Nanobody variants against a bacterial cupin domain-containing protein

Target, a cupin domain-containing protein from bacteria: MTAGTSSSVFLDVASEVEIPEEGTLTRVLYRDDQIRVVVFAFDEGQELTDHTAAVPAIVQVISGRIRLDLDGDPVELEPGSWVRMEANLTHAVLALEPSVMLLTLLRSA

Starting nanobody, numbered sequentially along the chain: EVQLLESGGGEVQPGGSLRLSCAASGFTLGDYSMSWYRQAPGKQREWVSHIFRGGSAYYAESVKGRFTISRDNAKNTLYLQMSSLRAEDTAVYYCARGIFDDDIITHVWGQGTLVTVKP

The predicted pose of the binder on its target:
Amino acid sequence: MTAGTSSSVFLDVASEVEIPEEGTLTRVLYRDDQIRVVVFAFDEGQELTDHTAAVPAIVQVISGRIRLDLDGDPVELEPGSWVRMEANLTHAVLALEPSVMLLTLLRSA
Amino acid sequence: EVQLLESGGGEVQPGGSLRLSCAASGFTLGDYSMSWYRQAPGKQREWVSHIFRGGSAYYAESVKGRFTISRDNAKNTLYLQMSSLRAEDTAVYYCARGIFDDDIITHVWGQGTLVTVKP
Repeated sequence: MTAGTSSSVFLDVASEVEIPEEGTLTRVLYRDDQIRVVVFAFDEGQELTDHTAAVPAIVQVISGRIRLDLDGDPVELEPGSWVRMEANLTHAVLALEPSVMLLTLLRSA
Repeated sequence: EVQLLESGGGEVQPGGSLRLSCAASGFTLGDYSMSWYRQAPGKQREWVSHIFRGGSAYYAESVKGRFTISRDNAKNTLYLQMSSLRAEDTAVYYCARGIFDDDIITHVWGQGTLVTVKP
């Protein structure tokens, strides 16, 4: 998996989780003082209500389709999407079909 | 403290209508996205409808065009208006919201209200 002293490699992020029937799953893939990387697996209709993160975050869709509400401004995300959210931006998530989403939290140094 | 209480279920004939209510306490319902789910006997709970804080509403394909999610923030209450009911709509209906905190997803659920569609 990891080569050298400072690398972490995930060649297929979607393979790190299985989408649960009628549920959600999270898995922390990586964390250090700089970032925390969490993968989410959602079945259709699974959702996270409005919340904030204390740090900036990047959201990417690995598979499926996600509706992301950015403080009242909804966007529909497909694989290849990339979203940066500022710290404390209120957001909510709905999976429109079975989906895998990657969240990278950008911690301050 | 945080509670969701569903009501309005009952027995109806096919093609009938019901309005379900979900009274929230311990939080301001209008500050959060909310969902309805249902669970038929012997089946897993399935998603029915979702409303974002800004009012955009989404529906499972099986109920689209027949159900309407809405809320009244002054009453701190979420609604599901159901029409053109069918036997396959028989289930216990729950309102809920999913919370992501400390890398864990949990849900706040109500106790449910039973809807029975009979011939």

All structures and binding effects described here are computed, and none has been measured.

1. Q: What does Arg53→Leu/Phe100→Met/Asp103→Ile do to the starting nanobody?
A: The variant ranks far lower, with no reliable binding pose. In the start, binder Arg53 in CDR2 forms salt bridges with target Asp50 and Asp71. In CDR3, Phe100 rests against target Phe40 and Leu48, and Asp103 pairs with target Arg31 and Arg36. Removing both charges probably hurts, but this variant cannot separate the swaps.

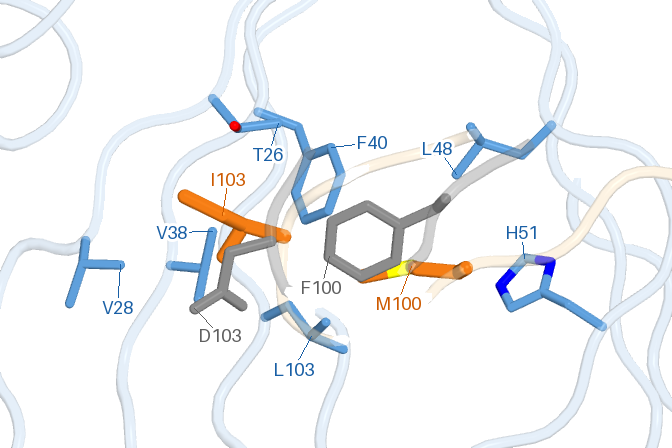
Asp103→Ile/Phe100→Met near target Val28, Phe40 and Leu48, with old side chains gray, new ones orange and target residues blue. Throughout, dashed lines are the polar contacts of just the one model drawn; some don't hold up in repeat predictions, and the text doesn't count them.

2. Q: How does Arg53→Leu fare alone?
A: It also comes out far behind the start in the prediction, without a credible pose. Leucine cannot replace the salt bridges to target Asp50 and Asp71, and a nonpolar side chain likely suits this acidic patch poorly.

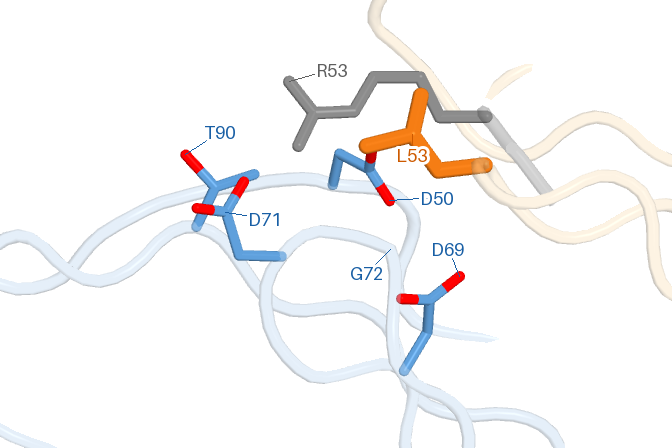
Arg53→Leu near target Asp50 and Asp71.

3. Q: What is the effect of Gly98→Ala in CDR3?
A: It outperforms the start in silico and becomes the current lead. Alanine keeps the backbone hydrogen bonds to target Glu47 and Thr49 and adds packing against Glu47, although binder Gln44 loses contact with target Glu22. The methyl group may fill a small gap while making the backbone less flexible.

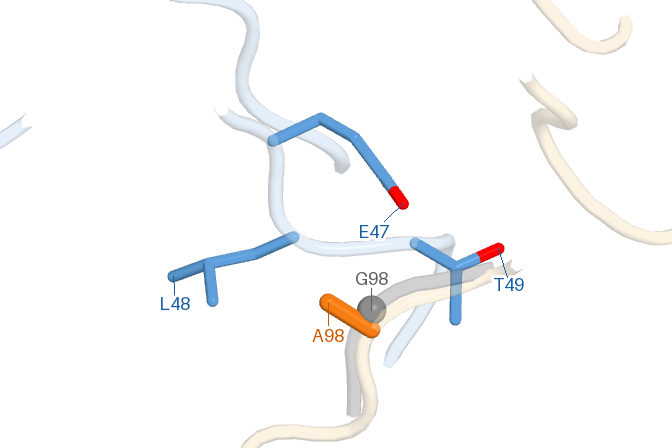
Gly98→Ala beside target Glu47, Leu48 and Thr49.

4. Q: With Ala98 in place, what does Arg53→Asp do?
A: The swap is predicted to be strongly deleterious, and no trustworthy complex emerges. A negative charge replaces the positive one that paired with target Asp50 and Asp71, presumably turning attraction into repulsion.

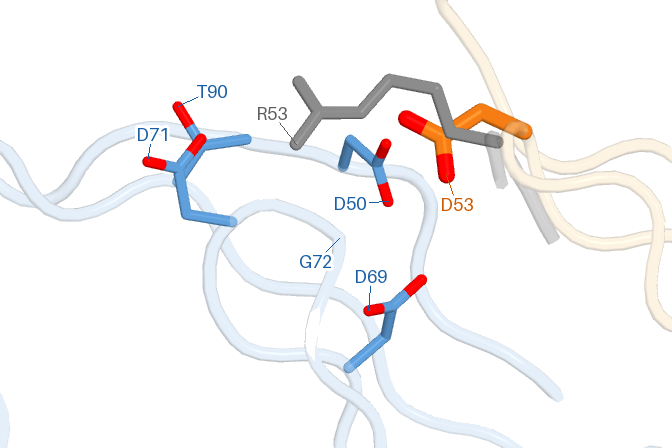
Arg53→Asp near target Asp50, Asp69 and Asp71.

5. Q: How does Asp31→Ser/Arg53→Ser/Phe100→Leu compare with the current lead?
A: It ranks far lower, and its placement is uncertain. Binder Asp31 in CDR1 only grazes target Asp50, whereas Phe100 lies against target Phe40, Leu48, His51 and Leu103. Losing Arg53 could be enough to explain the drop, though shrinking Phe100 may contribute.

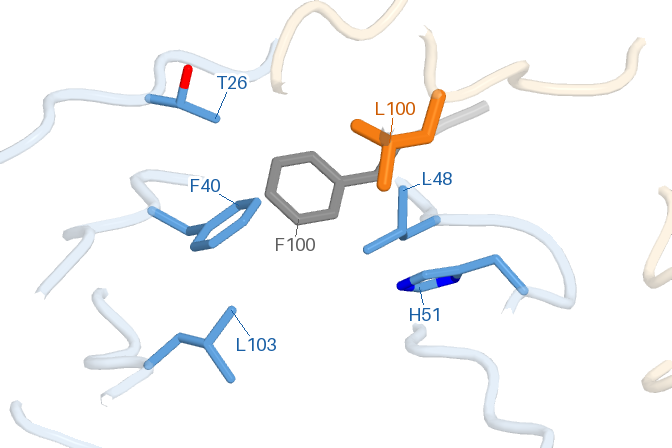
Phe100→Leu among target Phe40, Leu48, His51 and Leu103.

6. Q: What follows from Asp31→Arg/Arg97→Thr/Ala98→Tyr?
A: The variant greatly underperforms the current lead in silico and has no dependable pose. In the lead, binder Arg97 leans on target Thr49, and Ala98 sits close against Glu47. A tyrosine ring may be too large for that space, but the other swaps could share the blame.

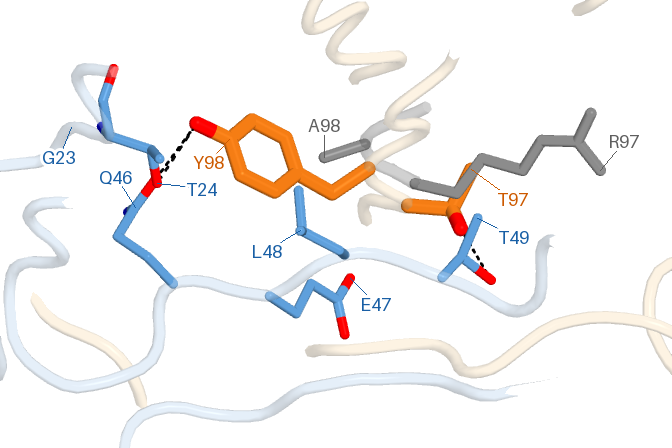
Ala98→Tyr/Arg97→Thr beside target Gln46, Glu47 and Thr49.

7. Q: What about Ser35→His in CDR1?
A: It comes out far behind the current lead in the prediction, with no convincing pose. The serine only brushes target Glu47, so lost contact hardly explains the result. More plausibly, there is no room for a histidine ring.

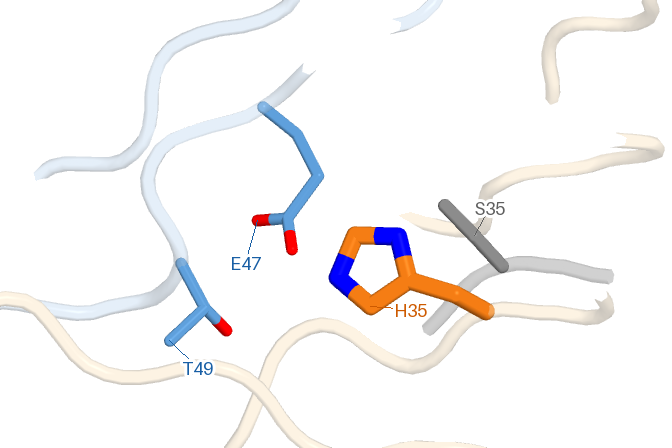
Ser35→His near target Glu47 and Thr49.

8. Q: Where does Arg53→Asn rank?
A: It ranks lower than the current lead. Asparagine still touches target Asp50, but the salt bridges to Asp50 and Asp71 disappear. The loss is milder than with leucine or aspartate, suggesting that this patch accommodates a neutral amide but prefers arginine's charge and reach.

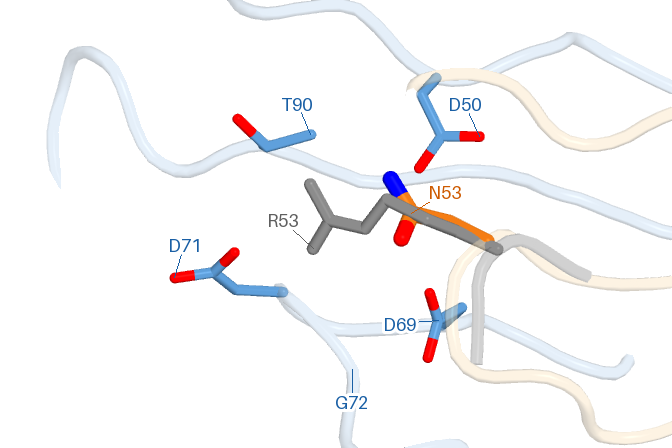
Arg53→Asn near target Asp50 and Asp71.

9. Q: What does Ser56→Asp do in CDR2?
A: It is predicted to be beneficial and joins Ala98 in the current lead. Serine makes only glancing contact with target Arg67, while aspartate settles against it and forms a salt bridge, the likely source of the gain. Elsewhere, binder Ser33 gains a hydrogen bond to target Thr49, and the backbone of binder Trp47 gains one to target Glu22.

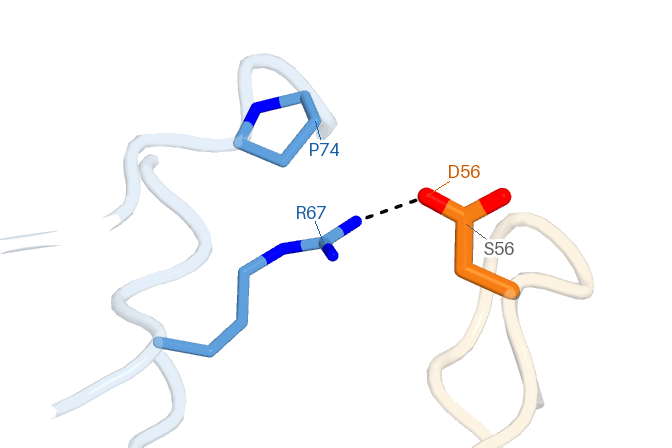
Ser56→Asp beside target Arg67 and Pro74.

10. Q: How does Phe52→Gly, in the same loop, fare?
A: It underperforms the current lead in silico by a wide margin. The ring covers target Arg67, Asp69, Ala92 and Leu94, whereas glycine scarcely reaches Arg67. Binder His50 also loses its packing with target Glu47, and binder Asp56 ends up near the like-charged target Asp69. The ring appears both to bury surface and to keep its neighbors positioned.

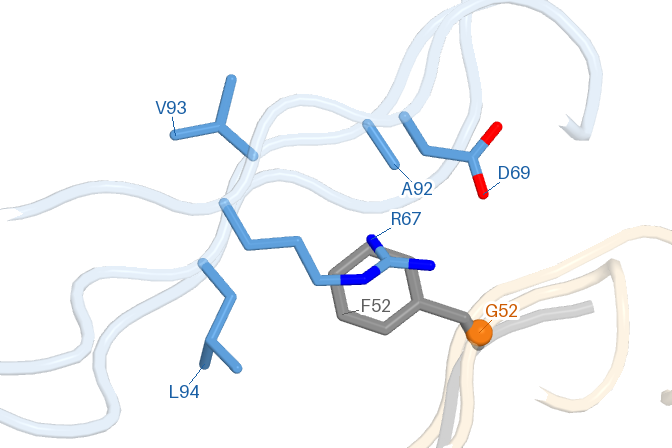
Phe52→Gly over target Arg67, Asp69, Ala92 and Leu94.

11. Q: What is the outcome of Tyr32→Phe/Asp56→Ile/Tyr58→Arg?
A: The variant ranks far lower than the current lead and cannot be placed reliably. In the lead, binder Tyr32 touches target Thr49, while Asp56 and Tyr58 both engage target Arg67. Removing the salt bridge and putting a positive charge beside Arg67 is a plausible cause, though no swap is isolated.

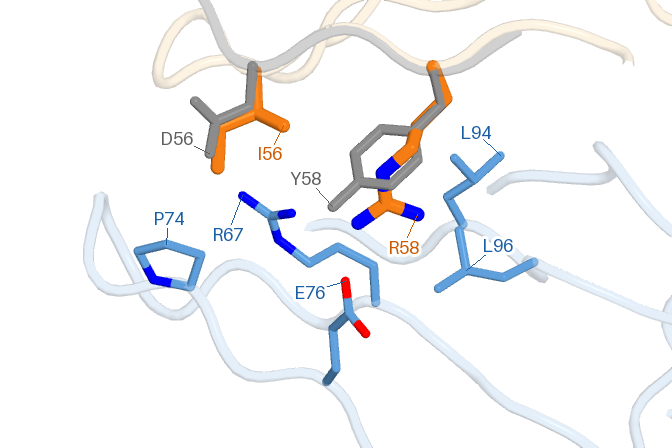
Tyr58→Arg/Asp56→Ile, laid onto the earlier design's pose, near target Arg67, Glu76 and Leu94.

12. Q: What does Tyr32→Arg/Phe100→Val/Asp103→Tyr do to the current lead?
A: The combination is predicted to be highly deleterious, leaving the pose unresolved. It removes the binder rings that meet target Thr49, Phe40 and Leu48, along with the charge that pairs with target Arg36. Any of these losses could matter.

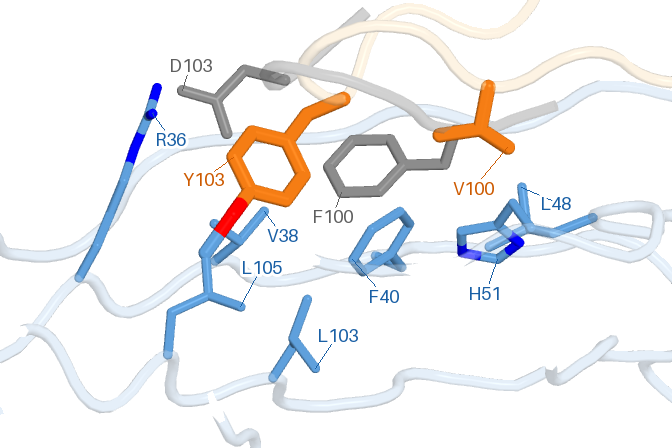
Asp103→Tyr/Phe100→Val near target Arg36, Phe40 and Leu48.

13. Q: How does Tyr58→Gln/Ile105→Val/His107→Lys fare?
A: It comes out ahead in the prediction, and all three swaps enter the current lead. In CDR2, Gln58 gives up tyrosine's hydrogen bonds to target Arg67 and Glu76 but stays against Arg67, Leu94 and Leu96. In CDR3, Val105 keeps target Thr24 and Leu48 while losing Thr26. Lys107 makes a hydrogen bond to target Gln46, where histidine has no lasting contact. Framework contacts shift too, and binder Glu46 no longer sits near the like-charged target Glu22. Lysine's reach and reduced repulsion may outweigh the losses, but no single swap can be credited.

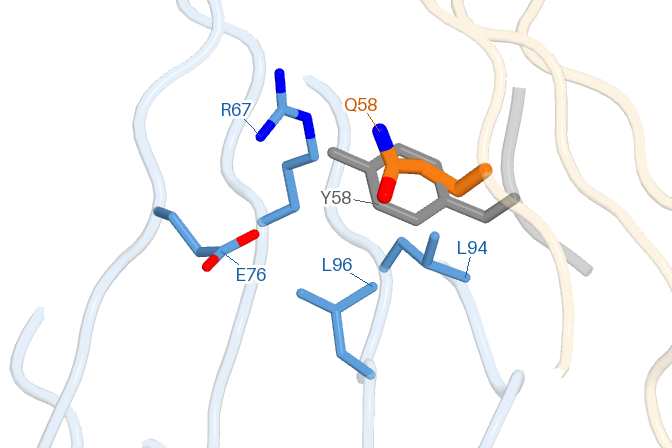
Tyr58→Gln beside target Arg67, Glu76, Leu94 and Leu96.

14. Q: What happens with His50→Val/Asp56→Trp/Phe100→Gln?
A: The variant ranks far lower than the current lead, with no well-defined complex. In the lead, binder His50 meets target Glu47 and Leu94, Asp56 pairs with target Arg67, and Phe100 covers a mostly hydrophobic patch. The swaps shorten the first, replace the second's charge with bulk and make the third polar, each a possible cost.

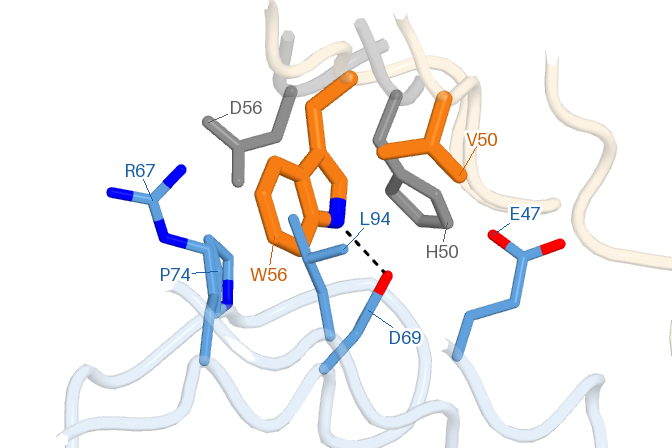
Asp56→Trp/His50→Val near target Glu47, Arg67 and Leu94.

15. Q: What does Arg53→Asp do in the current lead as it now stands?
A: It again underperforms heavily in silico and yields no reliable pose. The swaps gained since variant 4 apparently cannot offset a negative charge facing target Asp50 and Asp71.

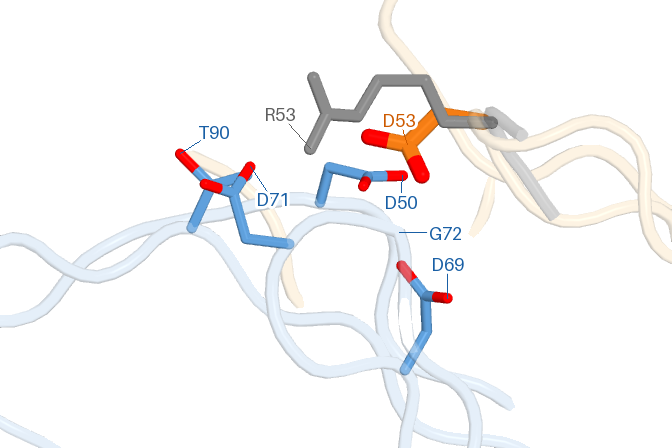
Arg53→Asp, laid onto the earlier design's pose, near target Asp50 and Asp71.

16. Q: How does Ser33→Asp/Ala96→Leu/Phe100→Lys compare?
A: It comes out far behind the current lead in the prediction, and its pose is uncertain. Binder Ser33 hydrogen-bonds to target Asp50, which an aspartate would likely repel. Binder Ala96 just reaches target Glu47, so leucine may crowd it, and Lys100 would bring a charge to target Phe40, Leu48 and Leu103. Their separate effects are unknown.

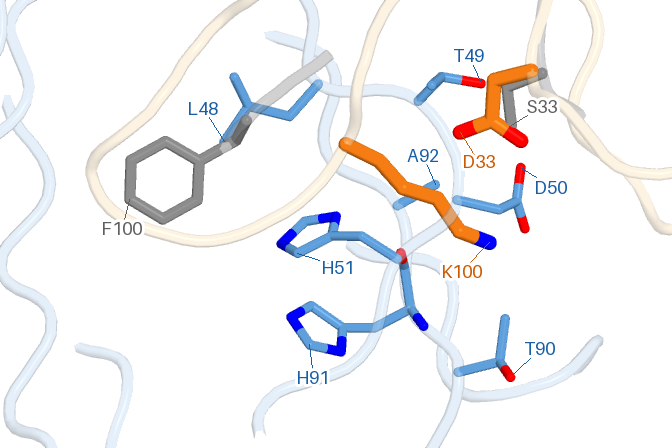
Phe100→Lys/Ser33→Asp, laid onto the earlier design's pose, near target Leu48, Asp50 and His51.

The best design is variant 13, which carries Ser56→Asp/Tyr58→Gln/Gly98→Ala/Ile105→Val/His107→Lys. It ranks far higher than the start, and its interface is predicted with confidence.

Final sequence: EVQLLESGGGEVQPGGSLRLSCAASGFTLGDYSMSWYRQAPGKQREWVSHIFRGGDAQYAESVKGRFTISRDNAKNTLYLQMSSLRAEDTAVYYCARAIFDDDIVTKVWGQGTLVTVKP

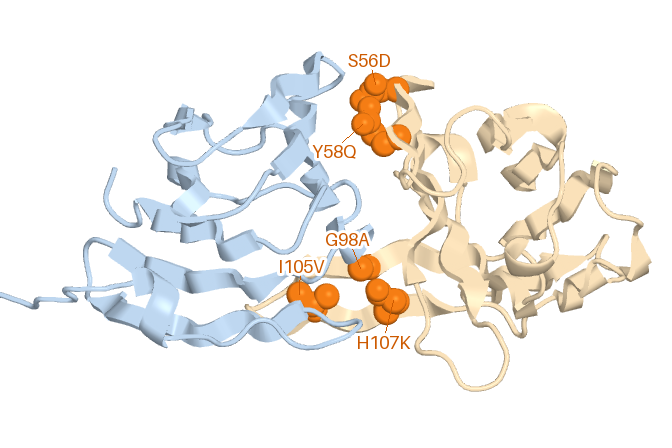
The whole final complex, with the target pale blue, the binder pale orange and side chains that differ from the start as orange spheres.

Against this target, the predictions favor matched charges in CDR2: arginine at binder position 53 for target Asp50 and Asp71, and aspartate at 56 for target Arg67. They also favor keeping the ring of binder Phe52 over target Arg67, Ala92 and Leu94. Along target Glu47 to Asp50, where backbone hydrogen bonds bring the chains close, small binder residues do best: Ala98, Ser35 and probably Ser33.

Evidence for other positions comes only from combined swaps. It supports keeping binder Phe100 on the hydrophobic patch around target Phe40 and Leu48, and binder Asp103 opposite target Arg36, with the binder's Gln58, Val105 and Lys107 favored as a set. The swaps to avoid, for predicted binding, are those that remove or reverse the charge at 53, strip the ring from 52, or add bulk at 35 and probably beyond alanine at 98.